Student: The target is a bacterial Single Cache domain-containing protein, with this sequence: MLTRFVKLWMAGLFTLGLMSFPAQAAEHGSANEAKAMVQKAIDAMKKHGVEATVAEINKRDGQYQDRDLYVVVYDMNGKNLAHLNPKMVGKEMFDLTDIDGKFFIRERIELVKAKGKAWQDYKFINPTTKQIEPKSMYVEKFENVIVGCGIYK

The starting minibinder is: MSEEEREALETAKQVIMAIQMSDVDVLRDVREKVDTNSDEFREVARFVAEFFKRHPFNIDDDKKEILREAGIDPDEFIELLEEMLRQ

The two are predicted to dock like this:
């Protein structure tokens, strides 16, 4: 009986100690979290359709935004359908470049056409720091749209 | 490159991306920290003008309104970019 209580306390202390550090990951989304955000969006598209899910993604402070993670959606022609900045929704982005002159939307379309899903590296403004930073976006094609969620390295 | 040039180049990168992405908040922050009548801002405009010369981008009415919302006079800014390309 005493040995059983000691093991329970040691296991509880260890488990509690590990669970006491969730705040250390609060500022940056992880690669696994970005993939999970994209999968959540695609699962919703399978259940409710692309248009309804895009409308849900575009809601402020919804389930498709968490810390520096946000879901974006593009059509296969480079038109934005969902973005953190509502001013970009509906904009043609095919000809935009990153600071190195890369047509990052064209590259994204080519990646998903060739591979269906990929990680894309480019440079982008971090909305938290307002600086140009290295960014990696997980992108996946679903029907006639591209669903993405990026992380800042 | 001088420290002043390095800072102007970094500011120009923010301006270039913010114009393309309609990011009013970034443009407003630049407007508030850099005097638009200063030699520093003219250096920023030179880098922006050189970038858009190499990577053509049309500052249309939508982007002019983004600049105006950020407190940057779009006609004066475009004229400054054109002046930088004539130098």

Tutor: Every structure here, and every gain, loss or tie, is a computed estimate and not a measurement.

Student: What happens when the binder takes Ser22Asp, Val26Tyr and Glu69Asp?

Tutor: The candidate scores far below its parent, the starting design. In the parent, loop residue Ser22 meets target Asn85 and Lys87, Val26 rests against target Ile125 and Lys130, and Glu69 forms a salt bridge with target Lys87. Tyrosine may crowd the valine's site, or the shorter Asp69 may miss its partner, but no reliable complex is predicted.

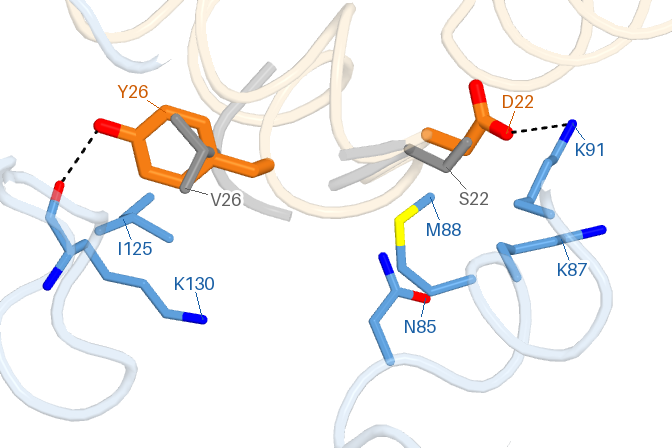
Ser22Asp and Val26Tyr near target Asn85, Lys87, Ile125 and Lys130, with old side chains gray, new ones orange and target residues blue. In every panel, a dashed line is a polar contact in that particular model; the text counts only contacts that most of the models share.

Student: What about Gln20Thr with Asp29Trp?

Tutor: Predicted affinity is essentially unchanged, so the parent stays. In helix 1, Thr20 still touches target Leu96 but lacks glutamine's hydrogen bond to the target's Thr97 backbone. In helix 2, Trp29 lies against target Lys130 without aspartate's salt bridge. Added packing by binder Lys13 and Met17 may offset the losses.

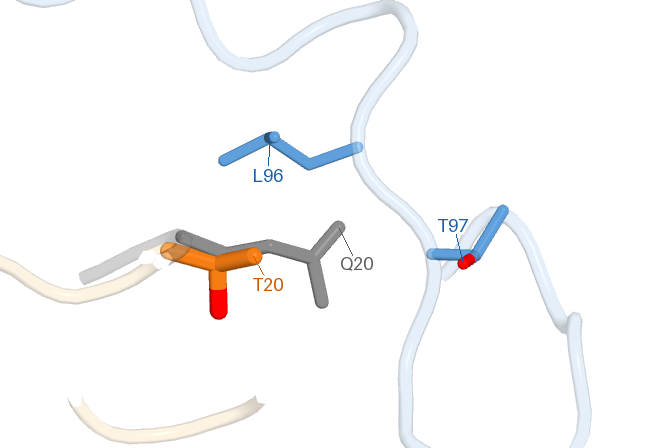
Gln20Thr beside target Leu96 and Thr97.

Student: How do Asp29Tyr and His55Tyr fare?

Tutor: This candidate scores above the parent and replaces it. Tyr29 gives up the salt bridge but stays against target Lys130, whose long hydrocarbon stem can suit a ring. In a binder loop, Tyr55 keeps histidine's contact with target Gly101 and also reaches target Thr97. Either tyrosine could explain the gain, which comes although binder Gln14 loses its hydrogen bond to target Gln131.

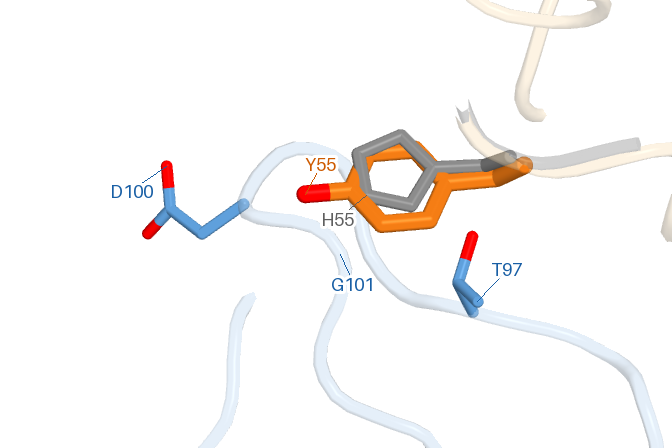
His55Tyr beside target Thr97, Asp100 and Gly101.

Student: And Gln14Val, Gln20Met and Lys63Leu?

Tutor: Predicted affinity is lower. The parent's Gln14 and Gln20 hydrogen-bond to the target backbone at Lys130 and Thr97, respectively, and their nonpolar replacements lose those bonds, which plausibly explains the drop. Lys63 in binder helix 4 only grazes target Met88, and leucine there finds no lasting partner.

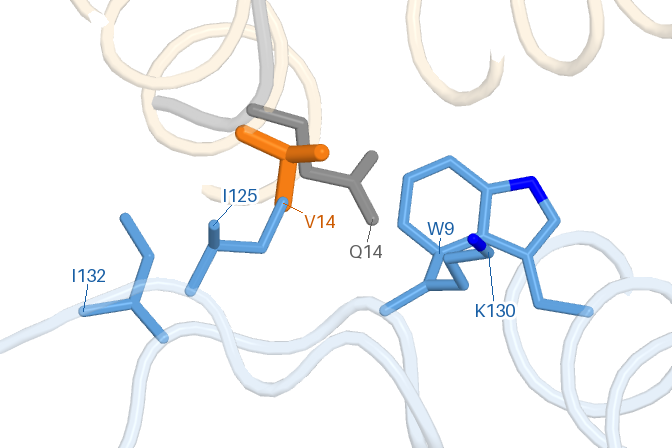
Gln14Val near target Ile125, Lys130 and Ile132, with the old binder overlaid on the new pose.

Student: What do Met17Tyr and Tyr29Trp do?

Tutor: They put the candidate below the parent. Met17 in binder helix 1 nestles among target Asp98, Phe124, Ile125 and Ile132, whereas tyrosine keeps only Phe124 and Ile125. A rigid ring may follow this surface less well than a flexible chain. Trp29 still meets target Lys130, though it could share the blame.

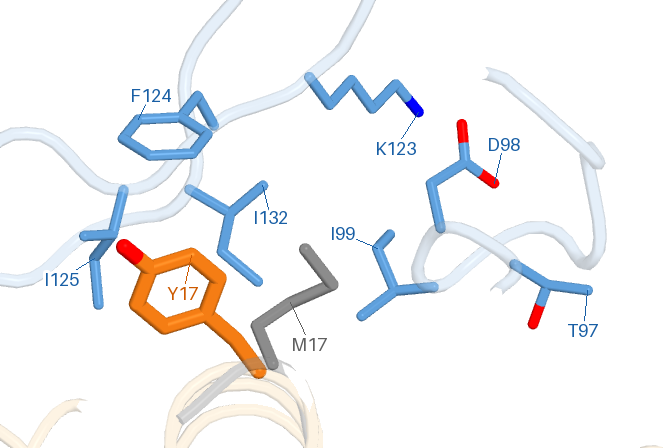
Met17Tyr among target Asp98, Phe124, Ile125 and Ile132.

Student: Suppose the mutations are Gln14Arg and Ser22Ile.

Tutor: Predicted affinity is much lower, and the binder cannot be placed with confidence. The parent's Gln14 bonds to the target's Lys130 backbone, and the backbone of its Ser22 bonds to target Asn85. A branched isoleucine might distort that loop, while arginine brings positive charge near a target lysine. Both ideas are conjecture.

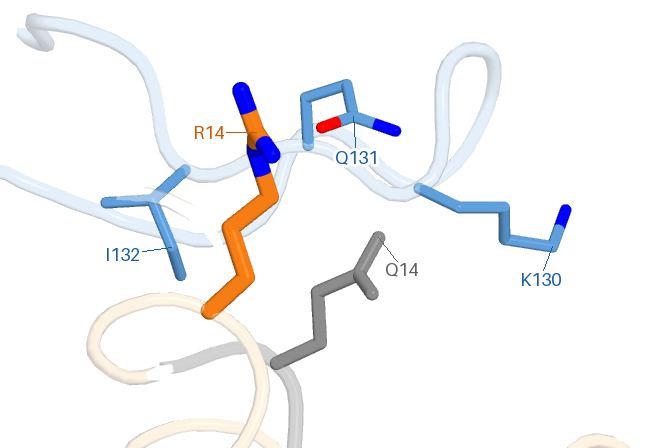
Gln14Arg overlaid on the parent's pose, near target Lys130, Gln131 and Ile132.

Student: How about Val26Asp with Glu69His?

Tutor: That candidate scores far below the parent, with no dependable structure to inspect. Asp26 would put a charge where valine covers the nonpolar side chain of target Ile125. In binder helix 4, a mostly neutral His69 would probably forfeit the salt bridge to target Lys87.

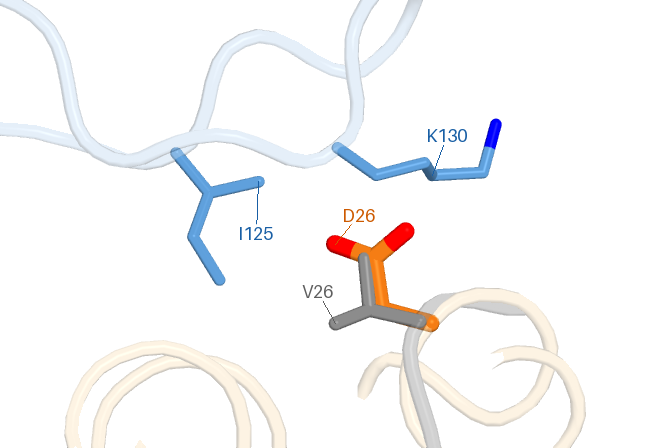
Val26Asp overlaid on the parent's pose, beside target Ile125 and Lys130.

Student: What comes of Met17Arg and Val24Thr?

Tutor: Again predicted affinity is far lower, and the binding arrangement is uncertain. Binder Val24 only brushes target Lys87, so suspicion falls more on Arg17. Burying a charge in methionine's place, among target Phe124, Ile125 and Ile132, should be costly.

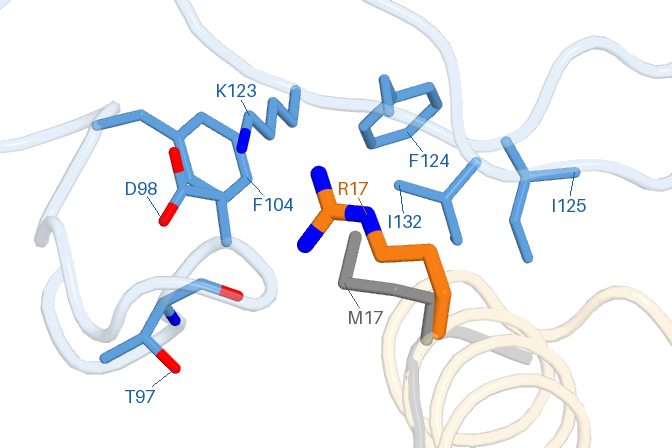
Met17Arg overlaid on the parent's pose, among target Asp98, Phe124, Ile125 and Ile132.

Student: And Ile16Ala together with Gln20Leu?

Tutor: The pair scores far below the parent. In helix 1, Ala16 no longer reaches target Ile99 as isoleucine does. Leu20 stays against target Leu96 but cannot bond to the neighbouring Thr97 backbone. Contacts shift elsewhere too, and a new hydrogen bond from binder Tyr55 to the target's Asp100 backbone apparently cannot compensate.

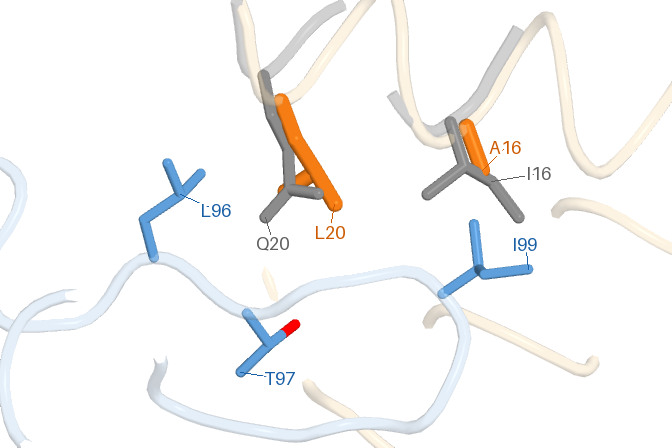
Gln20Leu and Ile16Ala beside target Leu96, Thr97 and Ile99.

Student: What happens with Ser22Asp and Lys33Arg?

Tutor: Predicted affinity is higher, making this the new parent. Asp22 preserves the backbone hydrogen bond to target Asn85 and the contact with target Lys87. It adds packing against target Met88 and a salt bridge to target Lys91, which binder Asp62 relinquishes. Binder position 33 has no persistent target contact before or after, so aspartate is the likelier contributor. Its earlier poor showing may therefore reflect its companions, Val26Tyr and Glu69Asp.

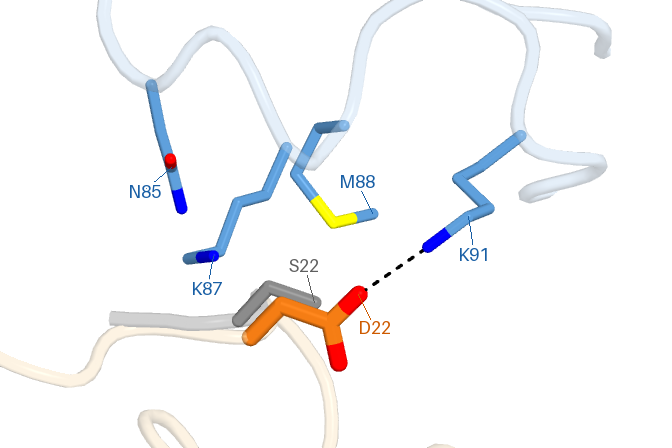
Ser22Asp among target Asn85, Lys87, Met88 and Lys91.

Student: How does a candidate with Gln14His and Val26Ile compare?

Tutor: It scores far below the parent. His14 retains the bond to the target's Lys130 backbone and touches target Ile132. Ile26 keeps target Ile125 but loses target Lys130, as does binder Tyr29, and binder Met17 and Asp23 also shed contacts. These modest substitutions may unsettle the surrounding fit.

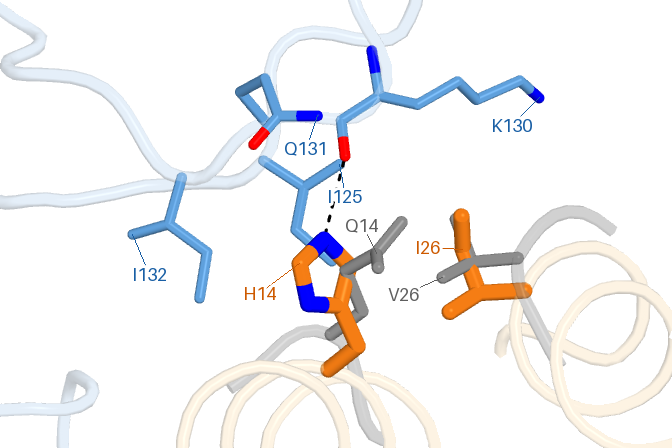
Gln14His and Val26Ile near target Ile125, Lys130 and Ile132.

Student: What about Gln14Arg with Gln20Lys?

Tutor: Predicted affinity comes out lower. Arg14 bonds to target Gln131 instead of the Lys130 backbone. Lys20 keeps glutamine's contacts and even adds a hydrogen bond to the target's Thr97 side chain. However, binder Lys13, Met21 and Asp23 lose packing, which may outweigh that addition.

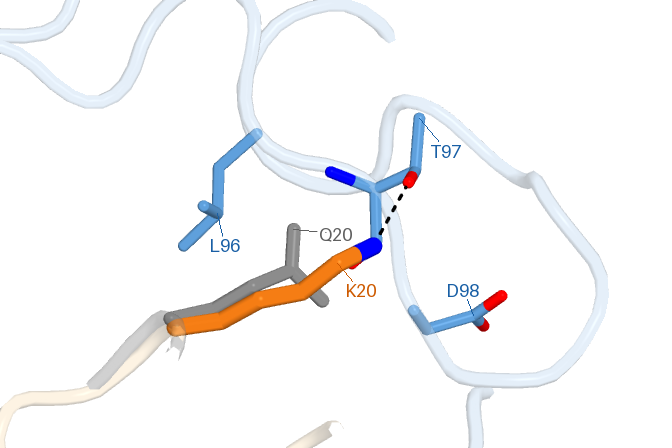
Gln20Lys beside target Leu96, Thr97 and Asp98.

Student: And if Gln14Arg comes with Val44Ile?

Tutor: This also scores below the parent. Arg14 again trades the target's Lys130 backbone for Gln131, now touching target Ile125 too, while binder Lys13, Asp23 and Val26 lose contacts. Position 44 in binder helix 3 does not engage the target with either residue. Arginine is thus the likelier cause, though an effect within the binder remains possible.

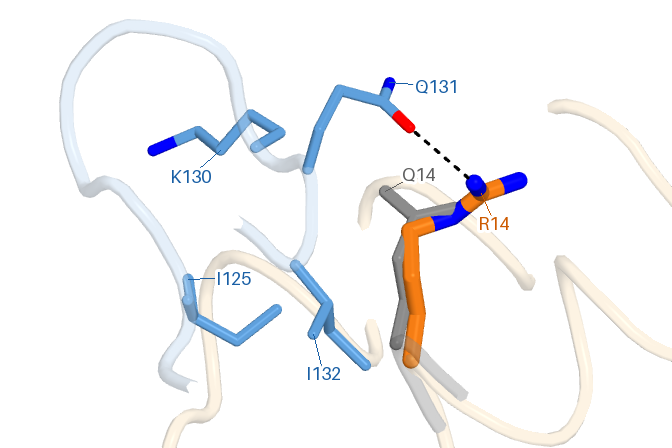
Gln14Arg near target Ile125, Lys130 and Gln131.

Student: What follows from Lys13Gln, Phe51Tyr and Met84Ala?

Tutor: The candidate scores above the parent, and all three mutations carry forward. In helix 3, Tyr51 keeps phenylalanine's packing against target Ile99 and adds hydrogen bonds to target Thr97 and the Asp98 backbone. Gln13 holds on to target Ile99 but loses target Ile132, and position 84 in binder helix 5 makes no lasting contact either way. Tyrosine's hydroxyl finding polar partners is an attractive explanation, but it is not tested alone.

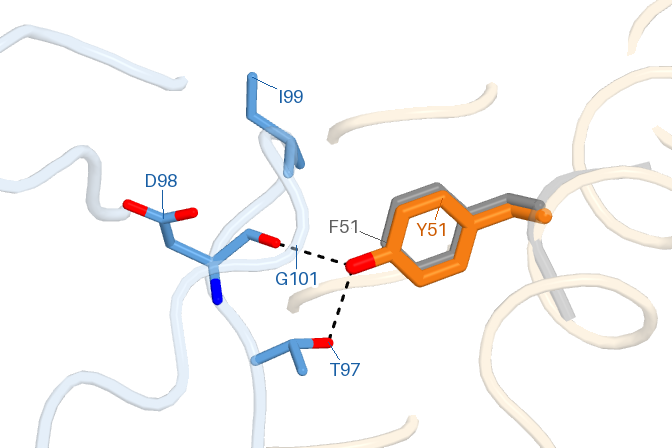
Phe51Tyr beside target Thr97, Asp98 and Ile99.

Student: How do Val24Ile, Tyr55Asn and Asp61Asn turn out?

Tutor: Predicted affinity is much lower. Asn55 only skims target Gly101, where tyrosine rests its ring. Ile24 meets target Lys87 as valine does, and binder position 61 has no regular partner on the target. Binder Glu69 also loses its salt bridge to target Lys87, so the damage may have several sources.

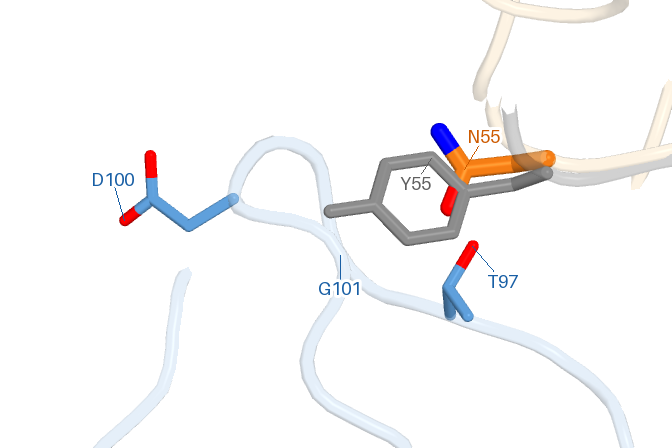
Tyr55Asn near target Thr97, Asp100 and Gly101.

Student: What about Gln13Phe, Asp22Tyr and Tyr51His?

Tutor: Together they score below the parent. Phe13 maintains contact with target Ile99. Tyr22 keeps its backbone bond to target Asn85 and touches target Lys91, but has no charge for a salt bridge. His51 still bonds to target Thr97 but misses the Asp98 backbone. Those lost polar interactions plausibly account for the decline.

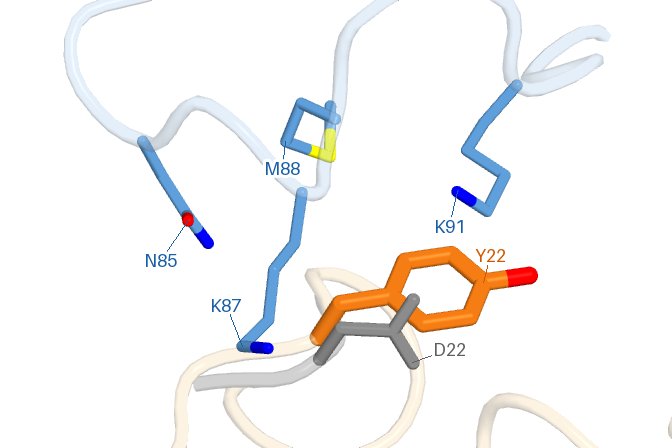
Asp22Tyr among target Asn85, Lys87, Met88 and Lys91.

Student: And Gln13Phe with Gln20Asn and Asp23Lys?

Tutor: This candidate scores far below the parent and yields no trustworthy pose. In the parent, Gln13 touches target Ile99, Gln20 bonds to target Thr97, and Asp23 lies against target Ile125. Asparagine may be too short for those bonds, and Lys23 reverses a charge in a loop near target lysines, but the causes cannot be separated.

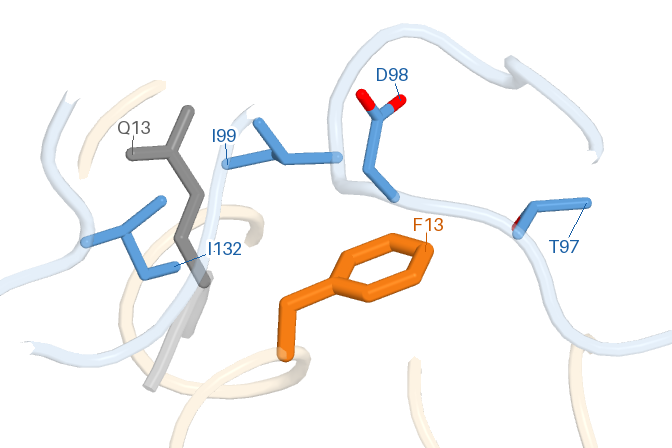
Gln13Phe near target Asp98, Ile99 and Ile132.

Student: What do Gln13Lys and Tyr55Asn give?

Tutor: A far lower predicted affinity. The restored Lys13 touches target Ile99 just as glutamine does, while Asn55 makes only glancing contact with target Thr97 and Gly101. These small contact changes hardly explain so large a drop. Still, both candidates with Asn55 fare badly, suggesting that a large side chain matters over the target's glycine.

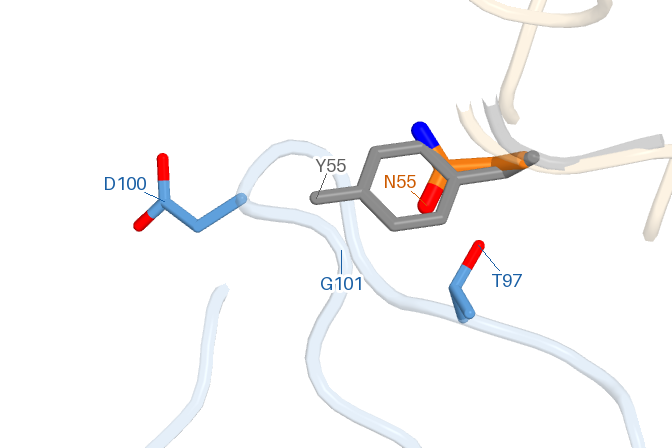
Tyr55Asn beside target Thr97, Asp100 and Gly101.

Student: How about Gln14Lys and Tyr55Met?

Tutor: They score below the parent. Lys14 exchanges the bond to the target's Lys130 backbone for one to Gln131, much as arginine does. Met55 keeps target Gly101 and reaches target Phe103, but binder Tyr51 slips off target Ile99, and binder Asp23 and Val26 lose contacts too. Either mutation could be responsible.

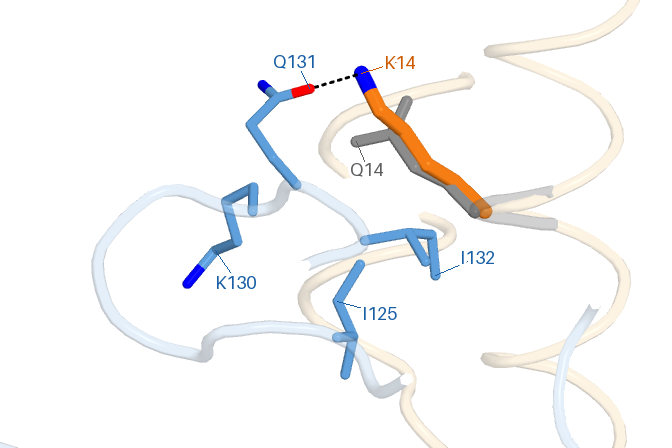
Gln14Lys near target Ile125, Lys130 and Gln131.

Student: Which design comes out best overall?

Tutor: The one carrying Lys13Gln, Ser22Asp, Asp29Tyr, Lys33Arg, Phe51Tyr, His55Tyr and Met84Ala. It scores far above the start, and its interface is predicted with confidence. Its sequence is: MSEEEREALETAQQVIMAIQMDDVDVLRYVRERVDTNSDEFREVARFVAEYFKRYPFNIDDDKKEILREAGIDPDEFIELLEEALRQ

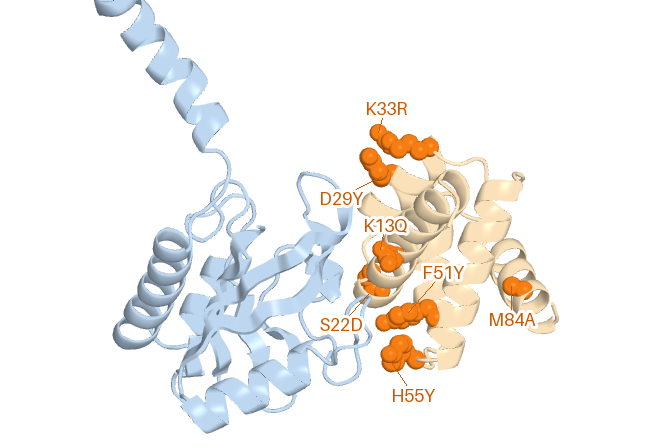
The final complex, with the target pale blue, the binder pale orange and side chains that differ from the start as orange spheres.

Student: So what does this target want from a binder?

Tutor: The predictions favor a nonpolar centre. Binder Met17 fits among target Phe124, Ile125 and Ile132, with a compact Val26 alongside. Binder Met21, never varied, lies against target His83, Met88, Met93 and Phe124.

Around that centre, they favor well-placed polar groups on the binder: Gln14 for the target's Lys130 backbone, Gln20 for its Thr97, and Tyr51 for its Thr97 and Asp98 backbone. Acidic Asp22 and Glu69 pair with target Lys91 and Lys87, respectively, while the rings of Tyr29 and Tyr55 cover target Lys130 and Gly101.

They disfavor a charge or ring at binder position 17, charge or added bulk at 26, smaller side chains at 16 and 55, replacing Gln14, and giving up the acids at 22 and 69. Because every candidate combines mutations, each preference is an inference, firmest where different combinations agree.